# Substitutions in a minibinder against thiosulfate sulfurtransferase PspE

The target is thiosulfate sulfurtransferase PspE from Flavobacteriales.

Target sequence: MKIIDVRKESEYAAEHVNEAYSKPLAYINEWIDEIQPEEHFYLHCAGGYRSMIAASILQARGYRNFTEIEGGFKAIASTRVSKSDFVCQTKVLK

Starting binder sequence: GDDLDDLLATTGNIRKYFGKKLAKILEQLLEQDLKPKIEKILDYFVDYFEKNPKKIDKEFKKNGGNIKKVVKKIIKKILKKLGLDADDFD

Co-folded model of the target and the binder:
Amino acid sequence: MKIIDVRKESEYAAEHVNEAYSKPLAYINEWIDEIQPEEHFYLHCAGGYRSMIAASILQARGYRNFTEIEGGFKAIASTRVSKSDFVCQTKVLK
Amino acid sequence: GDDLDDLLATTGNIRKYFGKKLAKILEQLLEQDLKPKIEKILDYFVDYFEKNPKKIDKEFKKNGGNIKKVVKKIIKKILKKLGLDADDFD
């Protein structure tokens, strides 16, 4: 499962889903080539607004194999899902 | 209930068109390497939508359901706060 977090790097550093990769939206031209068009990934931001914009850019560039996580990190934070308070495994994947 | 569902559906449609229009503007800013302006635009956009859902719905109804007109007005307001002119973007 590949999860892309398009929030600012400072938001990611403060707290993030342990398995998410930090890929800030403003830097999309620097990381877009790391995305395999045939590989599915999940996309989220804080509340869903930035991921909606990111999705529009990705679709315009021909990337369609992804799923937005509705409600973003705000919705994820209200669940029991593993977050960066134990192991920062996502840092290894930078 | 039903009134909230109608509000959420209307806001969702406006949100989707916002995303498409802002994506085009952000692509132009990315070509110009204006990343700090992109982050500020995103911050103002998120703030506007989180604080003004009923105002957005009211503007939509006031403009006869013309999503494009509402989106253009709001984007113009956001860009103006950053010293940008929406007419400079497609």

All structures and outcomes below are computed predictions, and none has been tested experimentally.

## Step 1. Glu27Trp and Leu42Asp

In the starting binder, Glu27 on helix 1 touches target Ile57 and forms a salt bridge with target Arg61, while Leu42 on helix 2 rests against target Leu25 and Arg50. In the Glu27Trp/Leu42Asp variant, predicted binding is far weaker than in the starting design, which remains the current lead. No reliable binding mode emerges. Losing the salt bridge and putting a charge on a nonpolar surface could each be responsible.

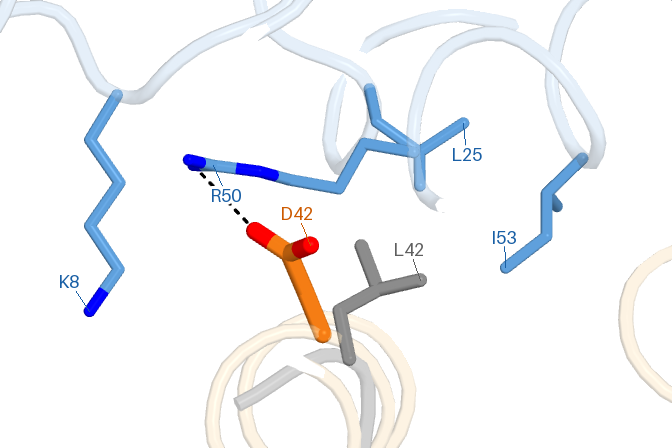
Binder Leu42Asp near target Lys8, Leu25, Arg50 and Ile53, with the old side chain gray, the new one orange and target residues blue. The close-ups each come from a single predicted structure, whose polar contacts are dashed; the text goes by what most predictions agree on, which may be fewer bonds.

## Step 2. Lys16Val and Ala23Val

On binder helix 1, Lys16 grazes target Met52 and Ala23 lies against target Ser56 and Ile57. Replacing both with valine is predicted to destabilize the complex, and the pair is dropped. Val16 makes no lasting contact, Val23 keeps only target Ile57, and binder Arg15 leaves target Tyr49. A branched side chain may be too bulky at position 23, although its effect is not isolated.

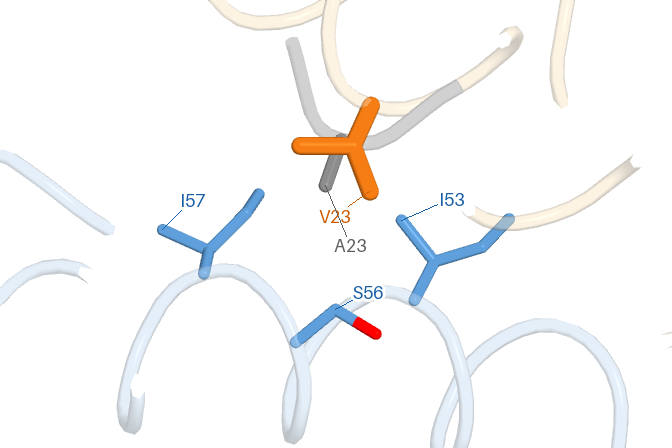
Binder Ala23Val beside target Ile53, Ser56 and Ile57.

## Step 3. Gly19Ala and Phe49Leu

Binder Gly19 on helix 1 only brushes target Met52, Ile53 and Ser56, and binder Phe49 on helix 2 contacts target Tyr49. The Gly19Ala/Phe49Leu variant is modelled as an improved binder and becomes the current lead.

Ala19 settles against target Met52 and Ile53, and Leu49 keeps the tyrosine contact. Binder Arg15 now hydrogen-bonds to the backbone of target Gly47 and binder Leu26 reaches target Leu25 and Ile57, while binder Ala23, Leu30 and Phe45 lose some packing. The added methyl group plausibly fills a gap and steadies the helix, but either substitution could supply the gain.

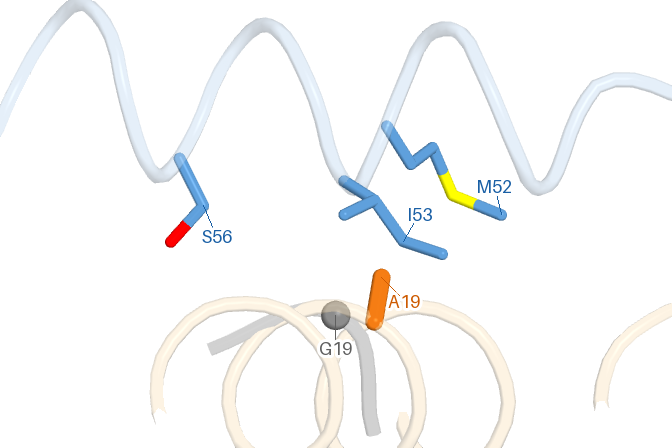
Binder Gly19Ala beside target Met52, Ile53 and Ser56.

## Step 4. Phe18Tyr, Lys35Arg and Glu39Asn

Binder Phe18 on helix 1 contacts target Tyr49. On helix 2, Lys35 lies along target Tyr27 and forms a salt bridge with target Glu30, and Glu39 touches target Lys8 and Ala26. Phe18Tyr/Lys35Arg/Glu39Asn is predicted to be highly unfavorable for binding and is discarded. The variant cannot be placed reliably on the target, so contacts do not reveal which change matters.

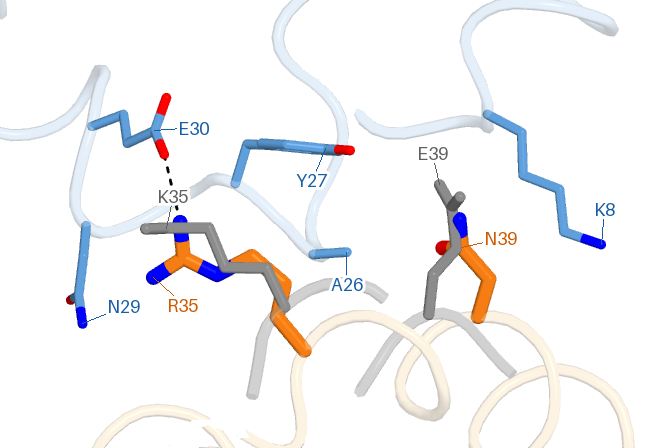
Binder Lys35Arg and Glu39Asn near target Lys8, Ala26, Tyr27 and Glu30.

## Step 5. Val46Thr and Leu49Met

Binder Val46 and Leu49, on helix 2, both touch target Tyr49. In the Val46Thr/Leu49Met variant, predicted binding is about as strong as in the current lead, which is retained. Thr46 contacts target Arg50 instead, and Met49 stays on the tyrosine. Binder Leu30 and Phe45 gain packing while binder Arg15 and Leu26 lose contacts, and these changes may offset each other.

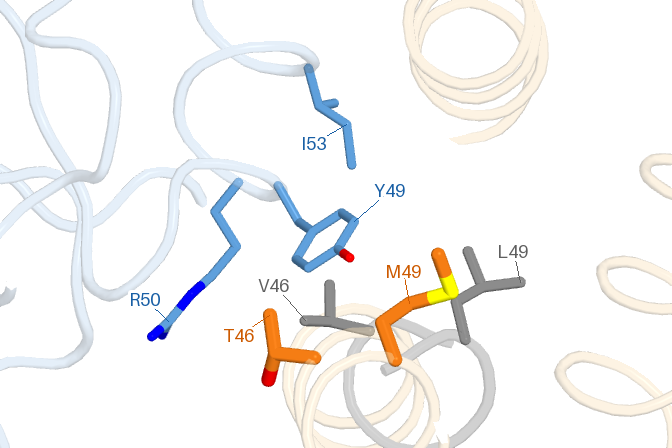
Binder Val46Thr and Leu49Met near target Tyr49, Arg50 and Ile53.

## Step 6. Phe18Ser, Gln28Lys and Lys35Glu

Binder Phe18 meets target Tyr49, binder Gln28 on helix 1 has no regular target partner, and binder Lys35 engages target Tyr27 and Glu30. Phe18Ser/Gln28Lys/Lys35Glu is predicted to destabilize the complex severely and is rejected. The bound arrangement is uncertain. Serine gives up an aromatic surface, and the new glutamate could repel target Glu30, but the effects cannot be separated here.

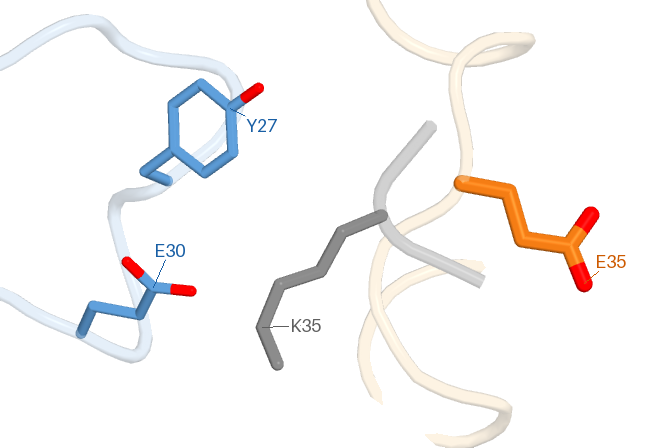
Binder Lys35Glu beside target Tyr27 and Glu30.

## Step 7. Leu22Glu and Lys35Glu

Binder Leu22 on helix 1 sits against target Ile53, and binder Lys35 pairs with target Glu30 alongside target Tyr27. The Leu22Glu/Lys35Glu variant is modelled as a badly compromised binder and is not kept.

Glu22 loses the contact, and Glu35 lies near the like charge of target Glu30. The binder shifts, with its Thr11, Ile14 and Arg15 now reaching target Tyr49, Met52 and Glu68, respectively. A carboxylate facing isoleucine is a likely cause, possibly compounded by the repulsion.

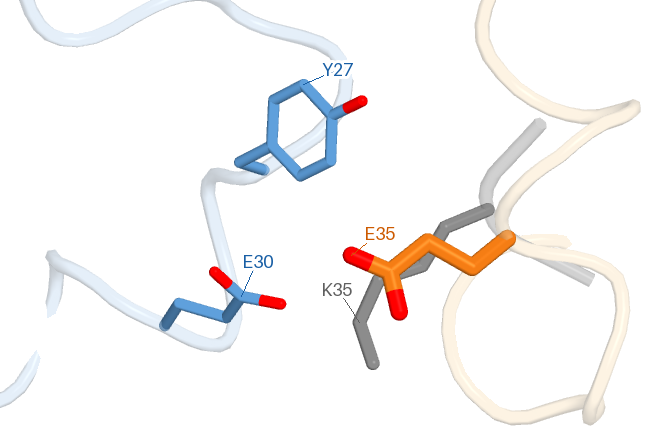
Binder Lys35Glu with target Tyr27 and Glu30.

## Step 8. Arg15Lys and Phe18Asn

Binder Arg15 on helix 1 hydrogen-bonds to the backbone of target Gly47 and lies over target Tyr49 and Met52. Binder Phe18 shares that tyrosine. Arg15Lys/Phe18Asn is computed to be strongly unfavorable for binding, and the lead stands. No dependable complex is obtained. Every variant altering Phe18 fares very poorly, which suggests a role for its nonpolar ring, though it is never changed alone.

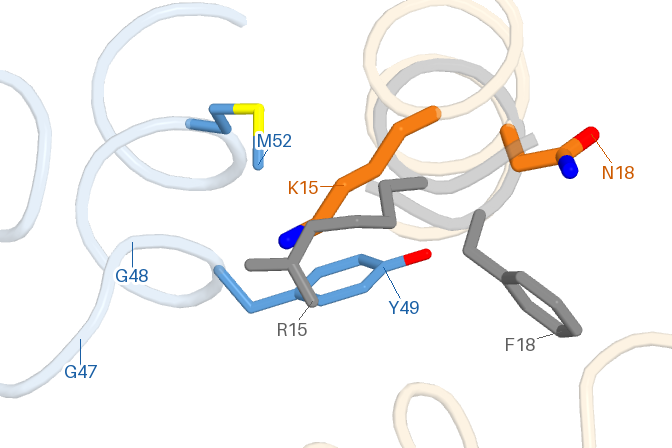
Binder Arg15Lys and Phe18Asn near target Gly47, Gly48, Tyr49 and Met52.

## Step 9. Ala19Leu, Leu22Ile and Leu26Tyr

Along binder helix 1, Ala19 touches target Met52 and Ile53, Leu22 touches target Ile53, and Leu26 touches target Leu25 and Ile57. In the Ala19Leu/Leu22Ile/Leu26Tyr variant, predicted binding is far weaker than in the current lead, which is kept. The binder finds no well-defined position. The new residues are still largely hydrophobic, so added bulk or altered shape probably spoils a close fit.

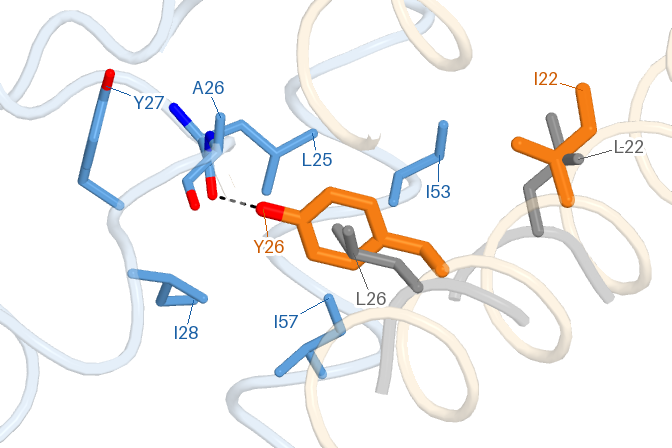
Binder Leu26Tyr and Leu22Ile near target Leu25, Ile28, Ile53 and Ile57.

## Step 10. Arg15Tyr, Ala23Asn and Glu50Asp

Binder Arg15 contacts target Gly47, Tyr49 and Met52, binder Ala23 abuts target Ile57, and binder Glu50 on helix 2 leans on target Tyr49. Arg15Tyr/Ala23Asn/Glu50Asp is predicted to destabilize the complex greatly and is dropped. New contacts cannot be assigned with confidence. A larger, polar residue at position 23 or a rigid ring at position 15 might obstruct helix 1.

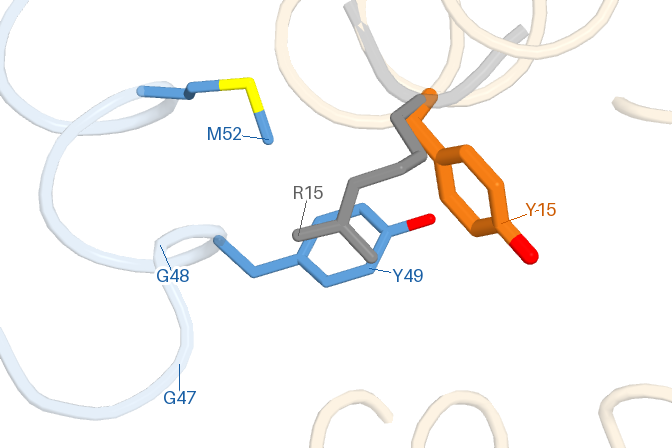
Binder Arg15Tyr, superimposed on the lead's bound position, near target Gly47, Gly48, Tyr49 and Met52.

## Step 11. Ala23Asp and Val46Ile

Binder Ala23 contacts target Ile57, and binder Val46 contacts target Tyr49. The Ala23Asp/Val46Ile variant is modelled as a severely compromised binder and is discarded. Its placement is unresolved. Pressing a charge against target Ile57 seems the likelier fault, although the extra bulk at binder position 46 may contribute.

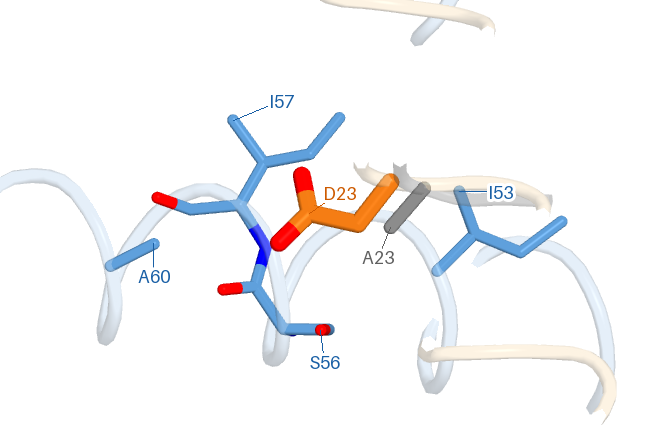
Binder Ala23Asp, superimposed on the lead's bound position, near target Ile53, Ser56, Ile57 and Ala60.

## Step 12. Arg15Ala, Lys16Arg and Ile75Leu

Binder Arg15 hydrogen-bonds to target Gly47 and covers target Tyr49 and Met52, while binder Lys16 only skims that methionine. Binder Ile75 on helix 4 has no persistent target contact. Arg15Ala/Lys16Arg/Ile75Leu is predicted to be favorable for binding, and all three substitutions enter the current lead.

Ala15 keeps target Tyr49 but loses the hydrogen bond, and Leu75 stays out of the interface. Arg16 lies across target Met52 and forms a salt bridge with target Glu68, a plausible but unisolated source of the gain. Elsewhere, binder Ala23 and Leu30 regain target Ser56 and Ile28, respectively, binder Leu26 loses its packing, and binder Asp33 approaches the like-charged target Glu30.

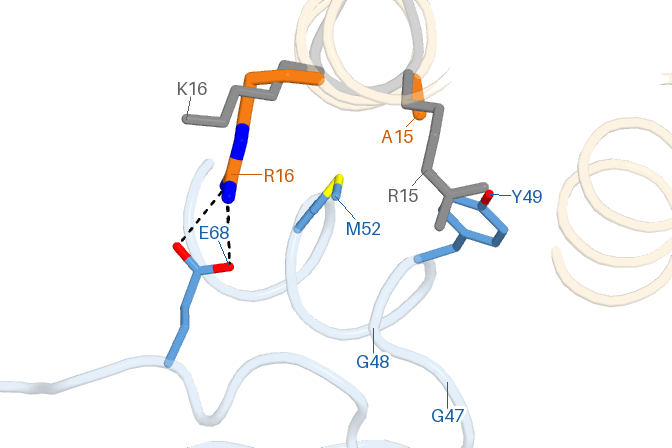
Binder Arg15Ala and Lys16Arg near target Gly47, Tyr49, Met52 and Glu68.

## Step 13. Lys20Arg, Lys35Glu and Lys51Asn

Binder Lys20 on helix 1 grazes target Ser56. On helix 2, Lys35 touches target Tyr27 and pairs with target Glu30, while Lys51 lacks a target partner. In the Lys20Arg/Lys35Glu/Lys51Asn variant, predicted binding is about as strong as in the current lead, which stays.

Arg20 and Asn51 behave like their predecessors. Glu35 loses the salt bridge but rests on target Ala26 and Tyr27, and binder Ala23 and Glu39 gain packing. The bridge thus appears dispensable in this lead, hinting that the losses in steps 6 and 7 owe more to the accompanying substitutions.

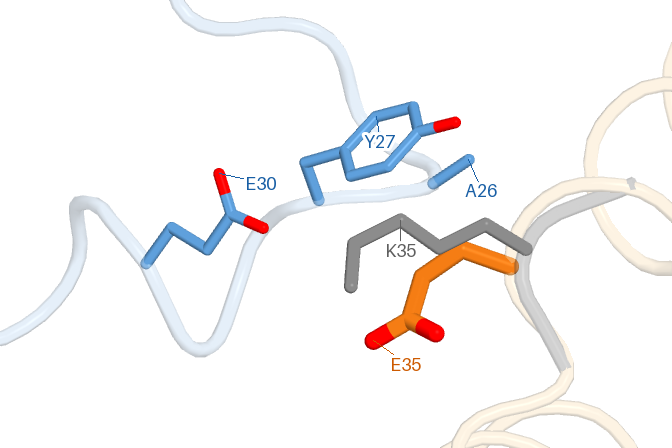
Binder Lys35Glu beside target Ala26, Tyr27 and Glu30.

## Step 14. Lys20His, Leu49Phe and Glu50Asp

Binder Lys20 brushes target Ser56. Binder Leu49 and Glu50 both contact target Tyr49, and Glu50 now also forms a salt bridge with target Lys74. Lys20His/Leu49Phe/Glu50Asp leaves the predicted stability of the complex essentially unchanged and is not adopted. His20 hydrogen-bonds to target Ser56 and Phe49 keeps the tyrosine contact, but the shorter Asp50 scarcely reaches either partner. The new hydrogen bond may balance the lost bridge.

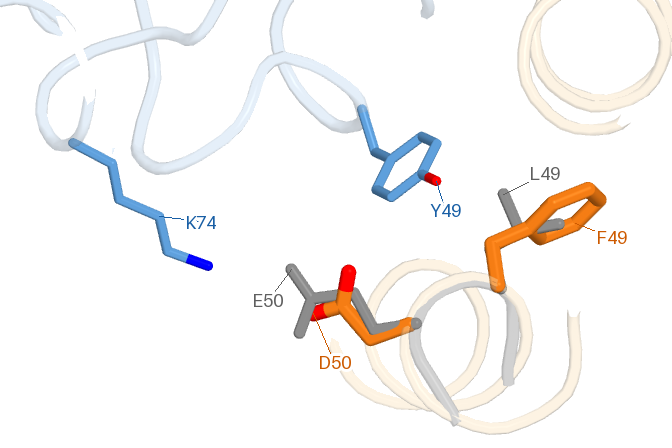
Binder Glu50Asp and Leu49Phe near target Tyr49 and Lys74.

## Step 15. Leu42Trp, Val46Gln and Leu49Val

On binder helix 2, Leu42 meets target Leu25 and Arg50, Val46 meets target Arg50, and Leu49 meets target Tyr49. Leu42Trp/Val46Gln/Leu49Val is predicted to be highly unfavorable for binding and is rejected. No trustworthy binding mode results. Tryptophan may overfill its site, while polar glutamine and shorter valine could weaken the rest of this nonpolar face.

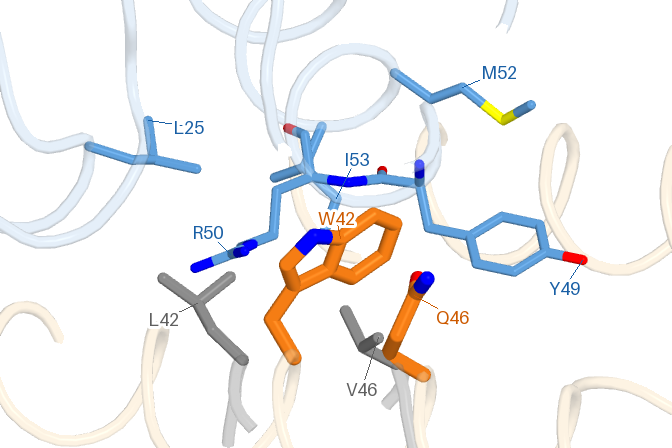
Binder Leu42Trp and Val46Gln, superimposed on the lead's bound position, near target Leu25, Tyr49, Arg50 and Ile53.

## Step 16. Ala15Lys and Phe45Leu

Binder Ala15 touches target Tyr49, and binder Phe45 on helix 2 spans target Tyr49 and Ile53. The Ala15Lys/Phe45Leu variant is modelled as a compromised binder and is dropped. Lys15 keeps the tyrosine contact, but Leu45 no longer reaches the target consistently, and packing on binder helix 1 moves from Ala23 and Leu30 to Leu26. Loss of the aromatic ring is the more likely explanation.

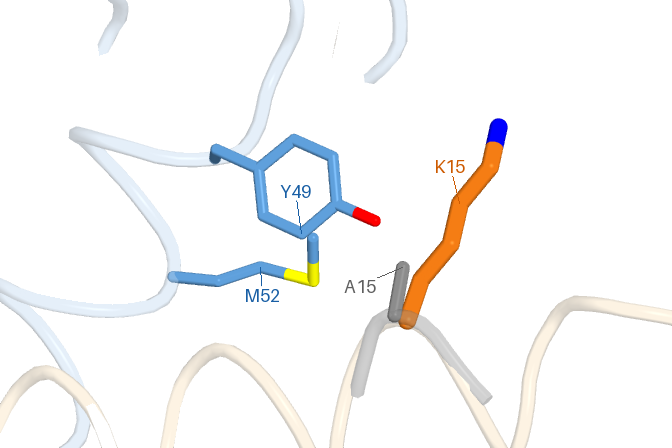
Binder Ala15Lys beside target Tyr49 and Met52.

## Step 17. Ala23Ser, Glu27Arg and Leu42Met

Binder Ala23 touches target Ser56, binder Glu27 lies on target Ile57 and pairs with target Arg61, and binder Leu42 contacts target Leu25 and Arg50. In the Ala23Ser/Glu27Arg/Leu42Met variant, predicted binding is far weaker than in the current lead, which is retained.

Ser23 contacts target Ile57, Met42 keeps only target Leu25, and Arg27 sits near the positive target Arg61. The bridge from binder Arg16 to target Glu68 also disappears. Turning attraction into repulsion at position 27 is probably the main cost.

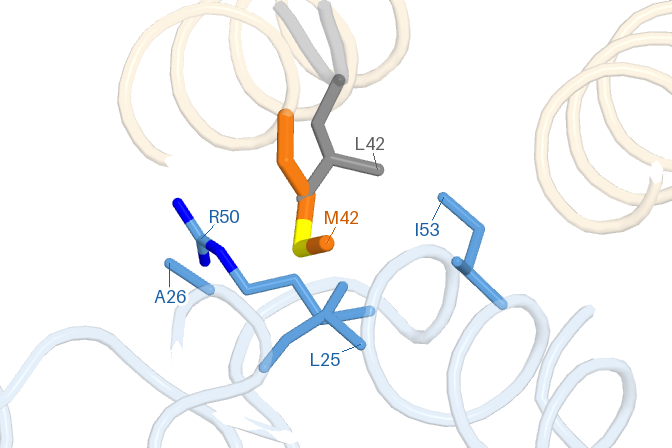
Binder Leu42Met near target Leu25, Ala26, Arg50 and Ile53.

## Step 18. Leu42Met, Asp43Glu and Leu49Met

On binder helix 2, Leu42 contacts target Leu25 and Arg50, Asp43 forms a salt bridge with target Lys8, and Leu49 touches target Tyr49. Leu42Met/Asp43Glu/Leu49Met is predicted to stabilize the complex, and the variant becomes the current lead.

Met42 keeps its partners and adds target Ile53, Glu43 loses the bridge, and Met49 stays on the tyrosine. Binder Leu30 and Lys35 also reach target Ala26. Flexible methionine may fill the site at position 42 better, although it is not tested alone and misses target Ile53 in step 17.

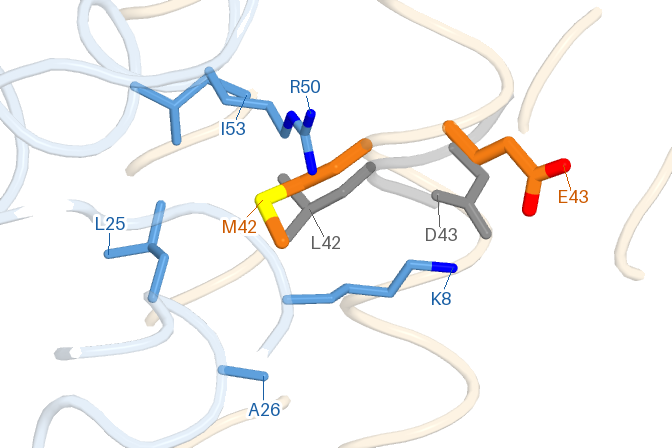
Binder Leu42Met and Asp43Glu near target Lys8, Leu25, Arg50 and Ile53.

## Step 19. Leu22Glu, Lys24Arg and Glu59Val

Binder Leu22 rests on target Ile53, whereas binder Lys24 on helix 1 and Glu59 on helix 3 make no lasting target contact. The Leu22Glu/Lys24Arg/Glu59Val variant is modelled as a severely compromised binder and is discarded. It has no convincing bound position. Together with step 7, this suggests that a charge facing target Ile53 is poorly tolerated.

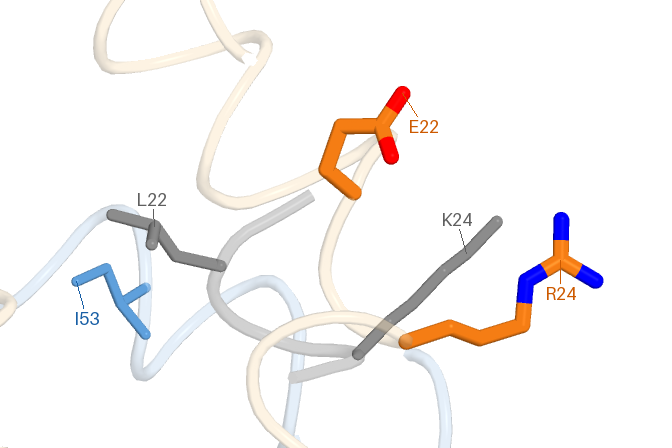
Binder Leu22Glu and Lys24Arg, superimposed on the lead's bound position, with target Ile53.

## Final design and target preferences

The best design is the lead from step 18, which is predicted to bind far better than the start and has a confidently modelled interface. It carries Arg15Ala, Lys16Arg, Gly19Ala, Leu42Met, Asp43Glu, Phe49Met and Ile75Leu.

Final binder sequence: GDDLDDLLATTGNIARYFAKKLAKILEQLLEQDLKPKIEKIMEYFVDYMEKNPKKIDKEFKKNGGNIKKVVKKILKKILKKLGLDADDFD

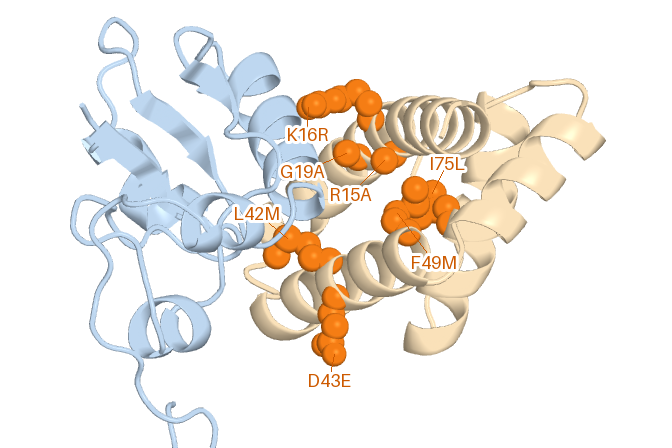
The final complex, with the target pale blue, the binder pale orange and side chains that differ from the start as orange spheres.

The predictions favor two binder helices fitted closely over the nonpolar surface of target Leu25, Tyr49, Met52, Ile53 and Ile57. Because substitutions come in groups, preferences at single positions are inferences. Helix 1 does best with alanine at 19 and 23, leucine at 22 and phenylalanine retained at 18, although that ring is not among the final contacts. Alanine suffices at 15. Helix 2 does best with methionine or leucine at 42, phenylalanine at 45 and a compact valine or threonine at 46, while 49 accepts methionine, leucine or phenylalanine.

Around this core, the predictions favor binder Arg16 opposite target Glu68 and binder Glu27 opposite target Arg61. Salt bridges from binder positions 35, 43 and 50 appear expendable when other contacts compensate. The changes to avoid in the binder are negative charge at 22, 23 or 42, positive charge at 27, anything larger than alanine at 19 or 23, bulky aromatics at 26 or 42, and replacement of Phe18 or Phe45.